# Side-chain changes in a minibinder against ribosomal protein uS4

An isoleucine, lodged in a loop between an aspartate and a proline, stands out in an otherwise arginine-rich site on small ribosomal subunit protein uS4 from Euryarchaeota. A 94-residue minibinder spans this loop and the neighbouring helices. All structures and effects on binding reported here are computed, not measured.

Target: MGYPGKNTKGYEAPKRPFEKQRIEDETRIVIEYGLRNKREVWRAQSVLRRYRKAARELLAFMSQSSDEQQIATKKEHLLGHLNRIGLLGPDADIGDVLSLKIQQPLERRLQTMVYRQGLARSPKQARQMVTHGHIAIAGRRVDIPSYRVPRDQETLISYYGTSPLTSEGHPEIERINKKRR

Starting binder: MSQRELDEIFDFLRRALYEGLPSDDEIEFFRRVREAIRSGGDFSDEEFENAAAYLRSLIAEHDLGEEAEKDEAIREALRRLLAALEAARARRRQ

In silico complex, binder last:
């Protein structure tokens, strides 16, 4: 009863289909968000892992403690922070932290918000505008594409300065003609 | 701040703040901050202010409470960079 060629162990090691899908998703995200490389995707994933860890630790604390005041304080600290940085709404709970997806921190990037708000035609153009100092938050130039825009600043994104190009009707079709306060 | 202290702070932040995965923007930002602290670099007053504001935003992000000792070490390292940056700005204004 011997098998000839016992080297053929029938490659039965578990496949990692979620790993393949994950790699394909990362490539699509790089293109969609105009990122330089997959390292920027992995950085966003690392940020999510940190918040998920904080949420899991809080859930564990809640299961071991009956101190309702301390639980409420810890919840407000975590959820309040995530609300201020625009990742969660004011009515979110801890379970919503565990459901966050990679797109949510990526949407908070200054680069992405410049594109979403119509200041740029594409995520790549948005990155160039930020890098070259054409974008401001509350009138101050910010030249870091990955700057995470807090919720209270998202309506304050504009072109840097009140340059004549933005206020004198320069023929920039992409520029929305708005009178800002 | 000595060059050795500065290098130790950057090495710590690379490992602790970014888990070894800083983005290209973060690498470039901290490279520019290091140059500004060491030799004044090419920072304008506006660039000093923008860098300081960014460092302050990072400090605020690390106030989660659940890993108090780790978050405090990160905040302290960032505060030391901020102070060094402000000292470099003061030296350049002379």
């Amino acid at each position: 009863m011997g098998y000839p060629g016992k080297n053929t162990k029938g490659y039965e090691a578990p496949k990692r289909p979620f790993e393949k899908q994950r790699i394909e998703d990362e490539t699509r995200i790089v293109i969609e968000y105009g990122l330089r490389n997959k390292r920027e995707v992995w950085r966003a994933q690392s940020v999510l892992r940190r918040y998920r860890k904080a949420a899991r630790e809080l859930l564990a604390f809640m299961s071991q403690s009956s101190d309702e005041q301390q639980i409420a304080t810890k919840k407000e600290h975590l959820l309040g922070h995530l609300n201020r940085i625009g990742l969660l709404g004011p009515d979110a709970d801890i379970g919503d932290v565990l459901s966050l997806k990679i797109q949510q921190p990526l949407e908070r990037r200054l680069q992405t918000m410049v594109y979403r708000q119509g200041l740029a035609r594409s995520p790549k153009q948005a990155r160039q505008m930020v890098t070259h100092g054409h974008i401001a938050i509350a009138g101050r130039r910010v030249d870091i594409p990955s700057y995470r825009v807090p919720r209270d600043q998202e309506t304050l994104i504009s072109y840097y300065g009140t340059s004549p190009l933005t206020s004198e009707g320069h023929p920039e079709i992409e520029r929305i003609n708005k009178k800002r306060r | 701040m000595s060059q050795r202290e500065l290098d130790e702070i950057f090495d710590f932040l690379r490992r602790a703040l970014y888990e070894g995965l800083p983005s290209d923007d973060e690498i470039e930002f901290f490279r520019r901050v290091r140059e500004a602290i060491r030799s004044g670099g090419d920072f304008s007053d506006e660039e000093f202010e923008n860098a300081a504001a960014y460092l302050r935003s990072l400090i605020a992000e690390h106030d989660l409470g659940e890993e108090a000792e780790k978050d405090e070490a990160i905040r302290e390292a960032l505060r030391r960079l901020l102070a060094a940056l402000e000292a470099a700005r003061a030296r350049r204004r002379q």

Each variant is compared with its parent, the best design up to that point. Changes always refer to the binder, and the partners they contact belong to the target.

## 1. E26A

E26, in the binder's second helix, lies against target R43 and forms a salt bridge with it. The E26A variant shows essentially unchanged predicted binding, and the starting design remains the parent. Alanine makes no lasting contact. The bridge appears to add little, perhaps because a surface ion pair gains about as much as it costs in lost hydration.

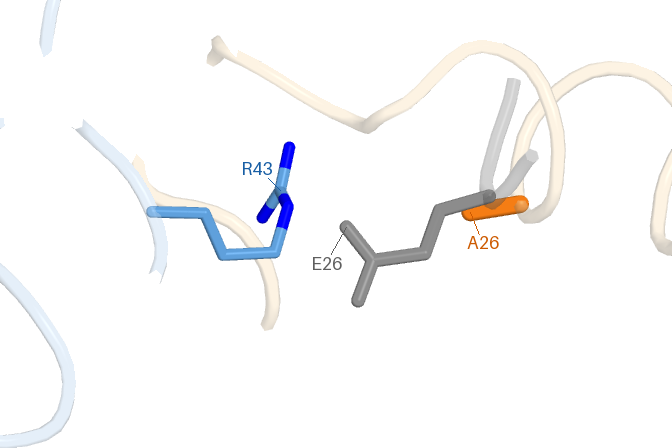
E26A near target R43, with the old side chain gray, the new one orange and target residues blue. Only one of the repeated predictions is pictured each time, with dashes for its possible hydrogen bonds; the description keeps to bonds found in a majority of the models.

## 2. L64H

Loop residue L64 rests on target Y51 and H81. With L64H, the binder is predicted to underperform the parent by a wide margin. The model cannot place it reliably. A flexible, nonpolar leucine probably fits against these rings in a way that flat, polar histidine cannot.

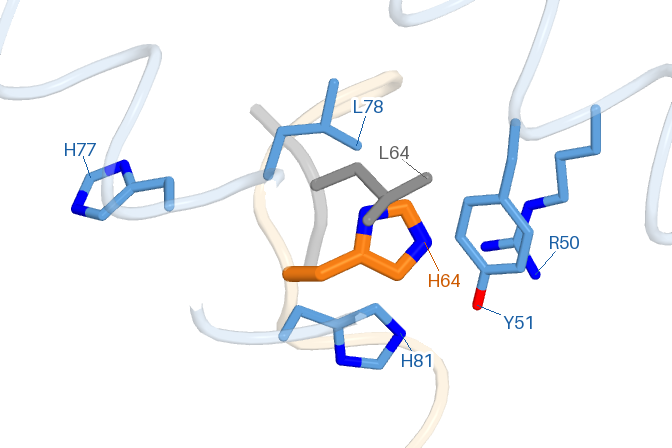
L64H with target R50, Y51, H77, L78 and H81.

## 3. D25E and L64D

D25, in the second helix, pairs with target R127, touches P145 and hydrogen-bonds to the side chain and backbone of S146, although it lies near the like-charged E40. L64 covers Y51 and H81. Together, D25E and L64D likely make the binder much looser than the parent. No dependable pose emerges. A charge at 64 is a plausible cause, given the histidine result, but this variant does not separate the changes.

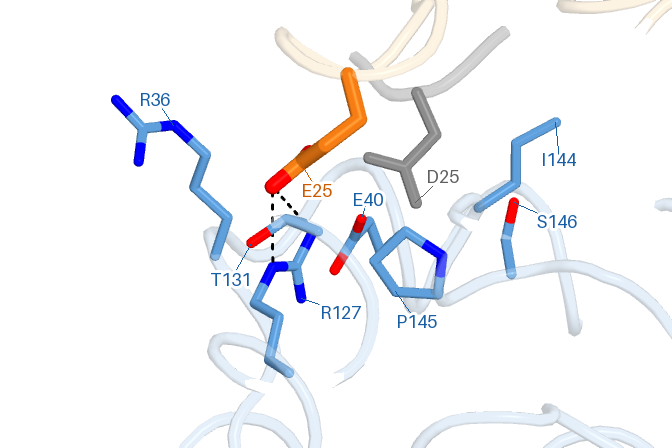
D25E with target R36, E40, R127, T131 and I144 to S146.

## 4. L21D, D24H and D25Y

Loop residue L21 grazes target W42 and R43. D24, in the second helix, contacts R36, hydrogen-bonds to N37 and pairs with R39, while D25 engages R127 and S146. The binder carrying all three changes is predicted to be far looser than the parent. Its placement is uncertain. Removing neighbouring carboxylates that face arginines may be responsible, though the extra bulk or the new aspartate could also contribute.

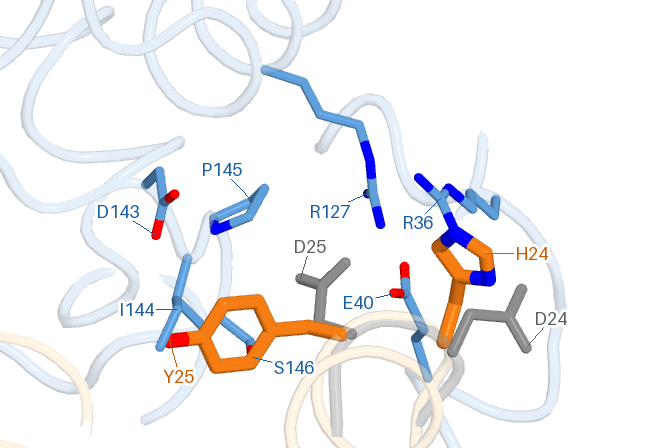
D25Y and D24H, overlaid on the parent's pose, with target residues including R36, E40, R127 and S146.

## 5. S23W, E26D and L64I

Loop residue S23 touches target E40, E26 pairs with R43, and L64 lies on Y51 and H81. The computed effect of these changes is to weaken binding sharply. The complex has no well-defined arrangement. Since alanine is tolerated at 26, losing that bridge is an unlikely explanation. Tryptophan's bulk or isoleucine's branching near the backbone may matter more.

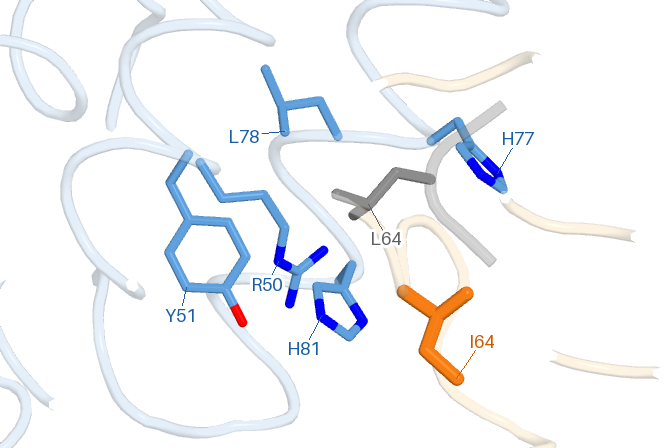
L64I, overlaid on the parent's pose, with target R50, Y51, H77, L78 and H81.

## 6. Y18F

Y18 sits in a binder loop, against target R43. The Y18F variant shows better predicted binding and becomes the parent. Phenylalanine only brushes R43, while binder E46 gains contact with target R140 elsewhere. The hydroxyl seems unnecessary, but these contacts do not clearly explain the gain.

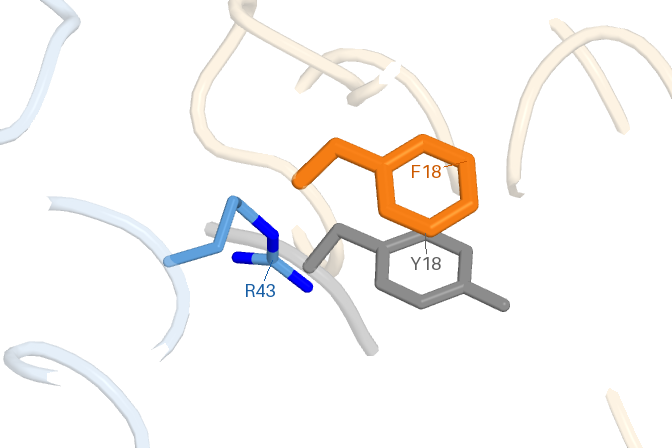
Y18F beside target R43.

## 7. F18I and E61Y

F18 lightly touches target R43. In the current parent, E61 of the third helix pairs with R50 and R148, lies against Y51, and hydrogen-bonds to Y51 and H81. With F18I and E61Y, the binder is expected to fall far below the parent. It finds no convincing position. Tyrosine cannot replace a carboxylate between arginines, which suggests a cause, although the loss of the ring at 18 may share the blame.

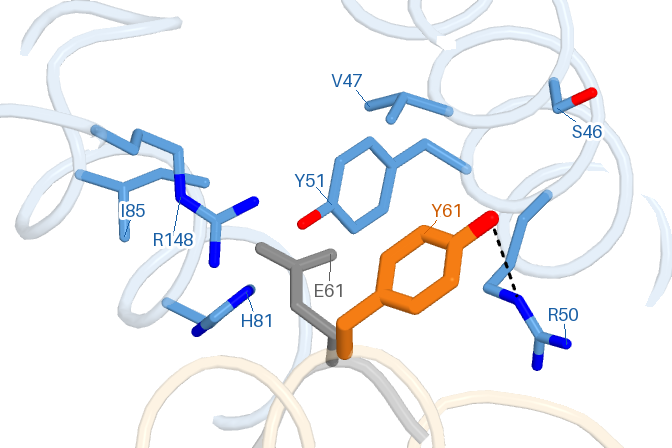
E61Y with target residues including R50, Y51, H81 and R148.

## 8. R32H and D63I

R32, in the second helix, forms a salt bridge with target D143, and loop residue D63 has a backbone hydrogen bond with H77. R32H and D63I likely loosen binding greatly. The modelled pose is unreliable. Histidine is shorter than arginine and mostly uncharged, and isoleucine may distort the loop, so either could be at fault.

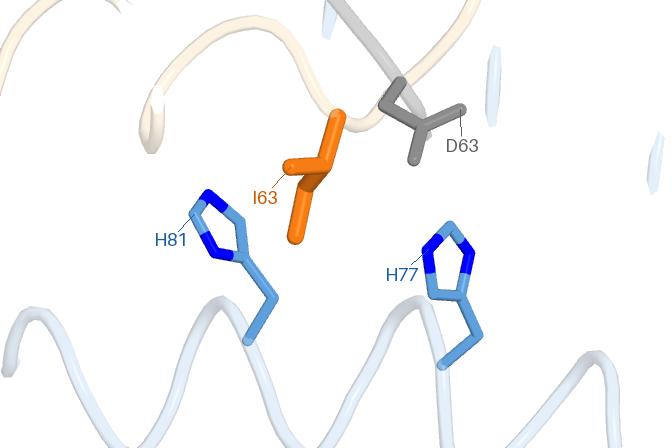
D63I near target H77 and H81.

## 9. D63N

This change affects only D63, with its backbone hydrogen bond to target H77. The resulting binder is predicted to be looser than the parent. Asparagine holds no steady contact, and binder E61 loses its hydrogen bond to target H81. Because the side chains are nearly the same size, the negative charge may be what helps position this loop by the target's histidines.

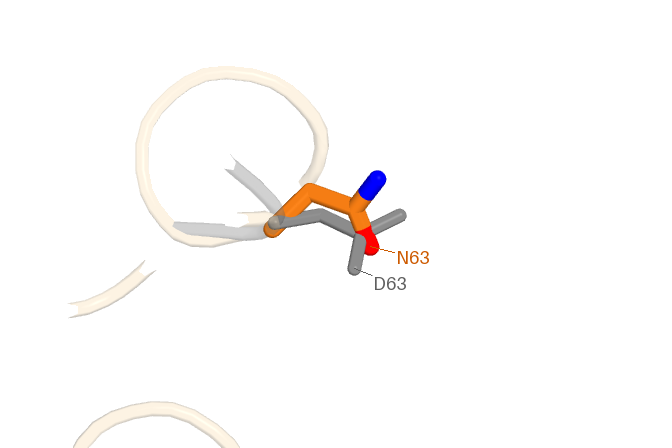
D63N, with the parent overlaid on the variant's pose and no target residue near enough to draw.

## 10. Y54F, S57Q and E66Y

In the third helix, Y54 rests on target Y147 and S57 has no regular partner. Loop residue E66 just reaches target E57. The predicted effect of the three changes is to strengthen binding, and all are carried forward.

F54 lies against both I144 and Y147. Q57 reaches Y147 and R148, hydrogen-bonding to the R148 backbone, and Y66 spreads across K53, A54 and E57. Target R50 gains contact with binder L64 and a salt bridge with binder D71, but loses its bridge to E61. Broader packing and removal of an acid near target E57 probably help, though no single change can be credited.

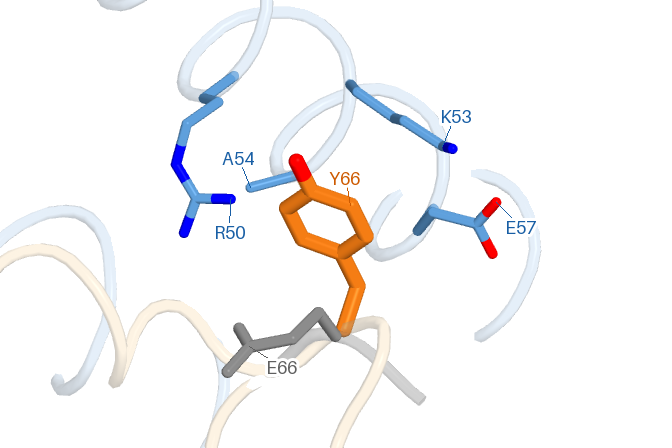
E66Y with target R50, K53, A54 and E57.

## 11. D25N and Y66G

D25 engages target R127, P145 and S146, and Y66 covers K53, A54 and E57. The variant with D25N and Y66G shows much poorer predicted binding. The model settles on no trustworthy pose. Asparagine lacks the charge for a salt bridge, and glycine removes the ring while making the loop more flexible, so both regions may suffer.

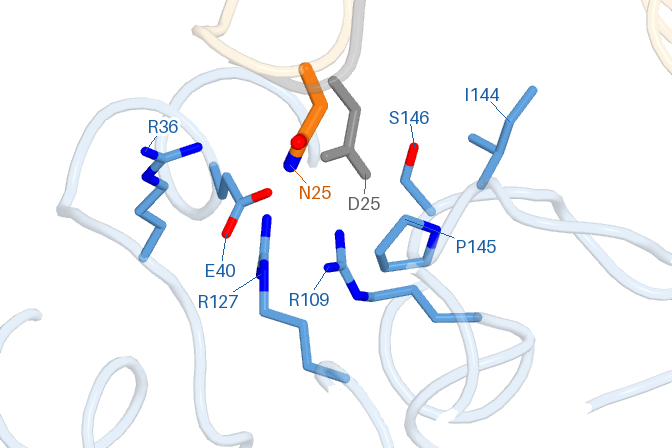
D25N, overlaid on the parent's pose, with target residues including E40, R127, P145 and S146.

## 12. Q57S, H62T and Y66E

Q57 contacts target Y147 and R148, H62 in the third helix leans on R50, and Y66 covers K53, A54 and E57. With these changes, the binder is predicted to perform far worse than the parent. Its position cannot be assigned with confidence. Serine and glutamate restore starting residues that once supported a defined pose, so H62T, or its combination with them, may account for the size of the drop.

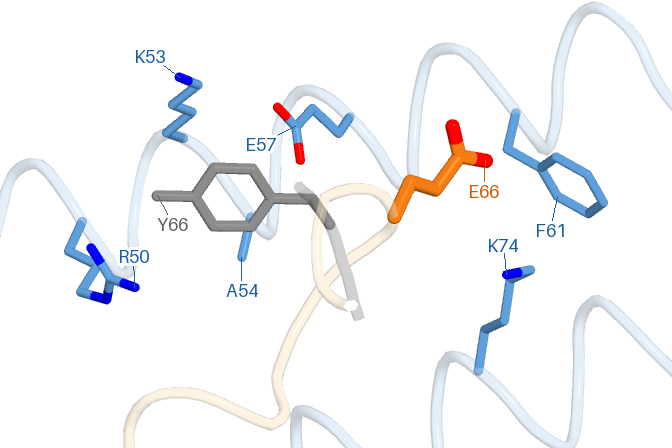
Y66E with target residues including R50, K53, A54 and E57.

## 13. D25E and R75A

D25 pairs with target R127 and contacts P145 and S146, close to E40. R75, in the fourth helix, has no steady partner. D25E and R75A likely make the binder tighter, and this variant becomes the parent.

E25 keeps R127 and P145, exchanges the S146 hydrogen bonds for one to T131, and no longer crowds E40. A75 stays clear of the target. Binder E26 now hydrogen-bonds to S146, E19 settles against S46 and L21 against R39, while D24 loses its contacts with R36, N37 and R39. The longer acid may escape repulsion while keeping its salt bridge, but an indirect benefit from R75A, such as lower positive charge, remains possible. The result also points to L64D as the likelier problem in variant 3.

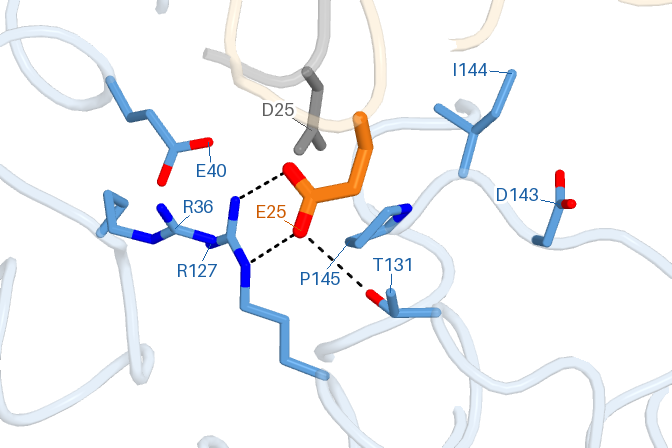
D25E with target residues including E40, R127, T131 and P145.

## 14. E47Y and A60P

Both positions lie in the third helix, where E47 skims target R141 and A60 skims H81. The resulting binder is expected to be much looser than the parent. Neither new residue holds a contact, and the pose shifts. Binder E46 loses target R140 and R141, E19 loses its packing against S46, and E25 approaches the like-charged E40, while L21 gains Y11 and R43. Proline may disrupt this central helix, although its effect is not isolated.

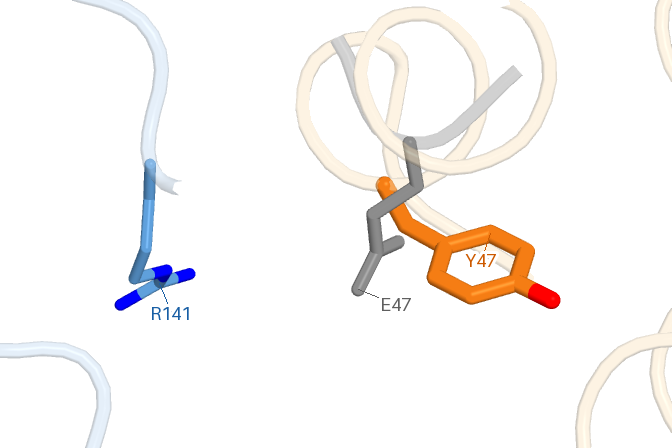
E47Y beside target R141.

## 15. F29G and R32E

In the second helix, F29 lies against target I144 and R32 pairs with D143. The modelled effect of F29G and R32E is to weaken binding severely. No credible pose remains. Glycine removes a nonpolar contact and tends to destabilize helices, while glutamate would repel D143. Either could explain the loss.

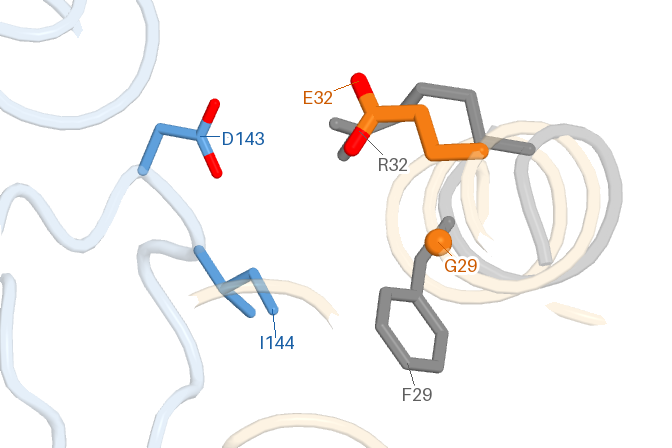
R32E and F29G with target D143 and I144.

## 16. E61R

In this parent, E61 has a salt bridge and a backbone hydrogen bond with target R50, and both touches and hydrogen-bonds to Y51. The E61R variant shows far poorer predicted binding. Its placement is indeterminate. This single change shows that position 61 matters, probably because a longer, positive side chain clashes with the nearby R50 and R148.

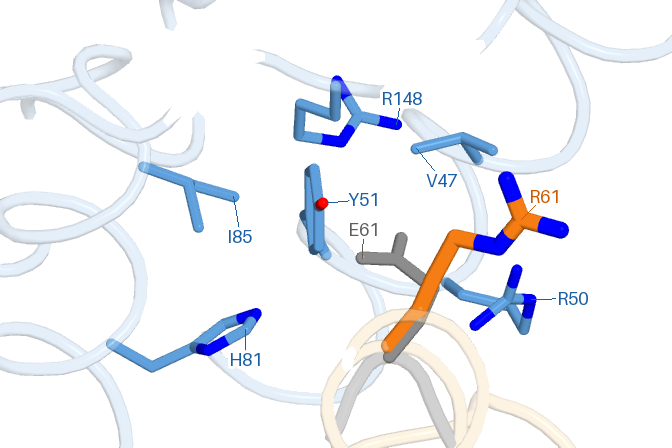
E61R, overlaid on the parent's pose, with target residues including R50, Y51, H81 and R148.

## 17. L21D, Q57E and E61D

L21 rests on target R39, Q57 contacts Y147 and R148, and E61 engages R50 and Y51. With these changes, the binder is predicted to underperform the parent greatly. It adopts a different pose, in which D21 has no steady partner. Binder E57 pairs with R43 and hydrogen-bonds to S146 but sits near E40. D61 pairs with R43 and R148 and keeps a backbone hydrogen bond with R50. The new salt bridges apparently do not compensate for losing the original fit.

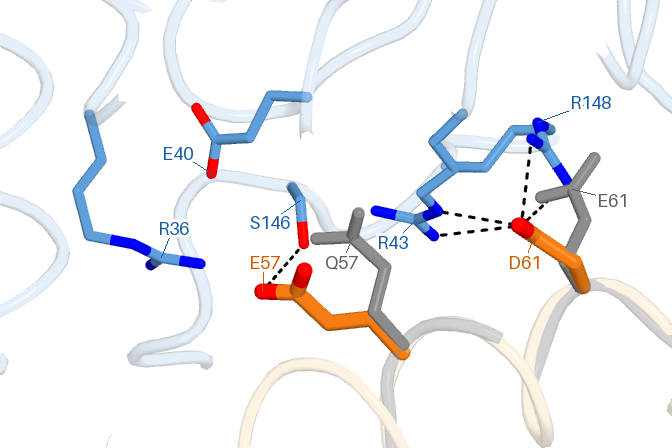
E61D and Q57E, with the parent overlaid on the variant's pose, among target R36, E40, R43, S146 and R148.

## The best design

Variant 13 is best overall, carrying Y18F, D25E, Y54F, S57Q, E66Y and R75A. It has a confidently modelled interface and far better predicted binding than the starting design.

Final binder: MSQRELDEIFDFLRRALFEGLPSDEEIEFFRRVREAIRSGGDFSDEEFENAAAFLRQLIAEHDLGYEAEKDEAIAEALRRLLAALEAARARRRQ

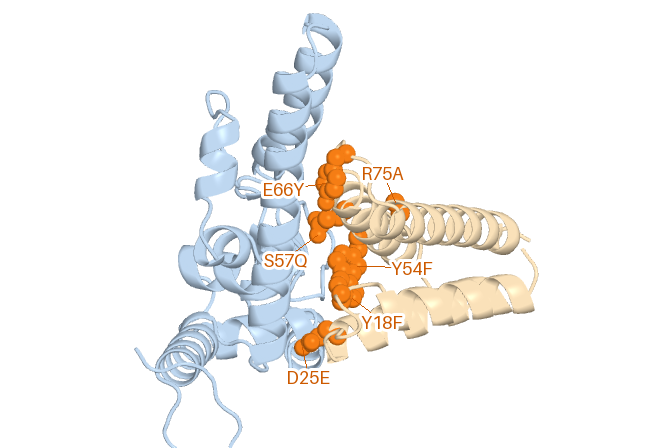
The final complex, with the target pale blue, the binder pale orange and changed side chains as orange spheres.

## What the predictions favor

The predictions favor nonpolar packing surrounded by well-placed charges. Binder F29 and F54 cover target I144, with F54 also reaching Y147. Leucine at 64 fits against R50, Y51 and A54, and tyrosine at 66 covers K53, A54 and E57. Phenylalanine is preferred to tyrosine at 18.

Among polar positions, they favor glutamate at 61 for target R50 and Y51, aspartate at 63 near H77, an acid at 25 for R127, and arginine at 32 for D143. Glutamine at 57 reaches the R148 backbone, and binder E46, E49 and N50 engage R140 and R141. Support is most direct at 18, 61, 63 and 64, which were changed alone. The bridge from 26 to R43 appears dispensable in the starting design.

The predictions argue against a positive charge at 61, polar residues at 64 and loss of the charge at 63. More tentatively, they disfavor glycine or proline in the contacting helices, and acids added to this basic surface without regard to reach and packing.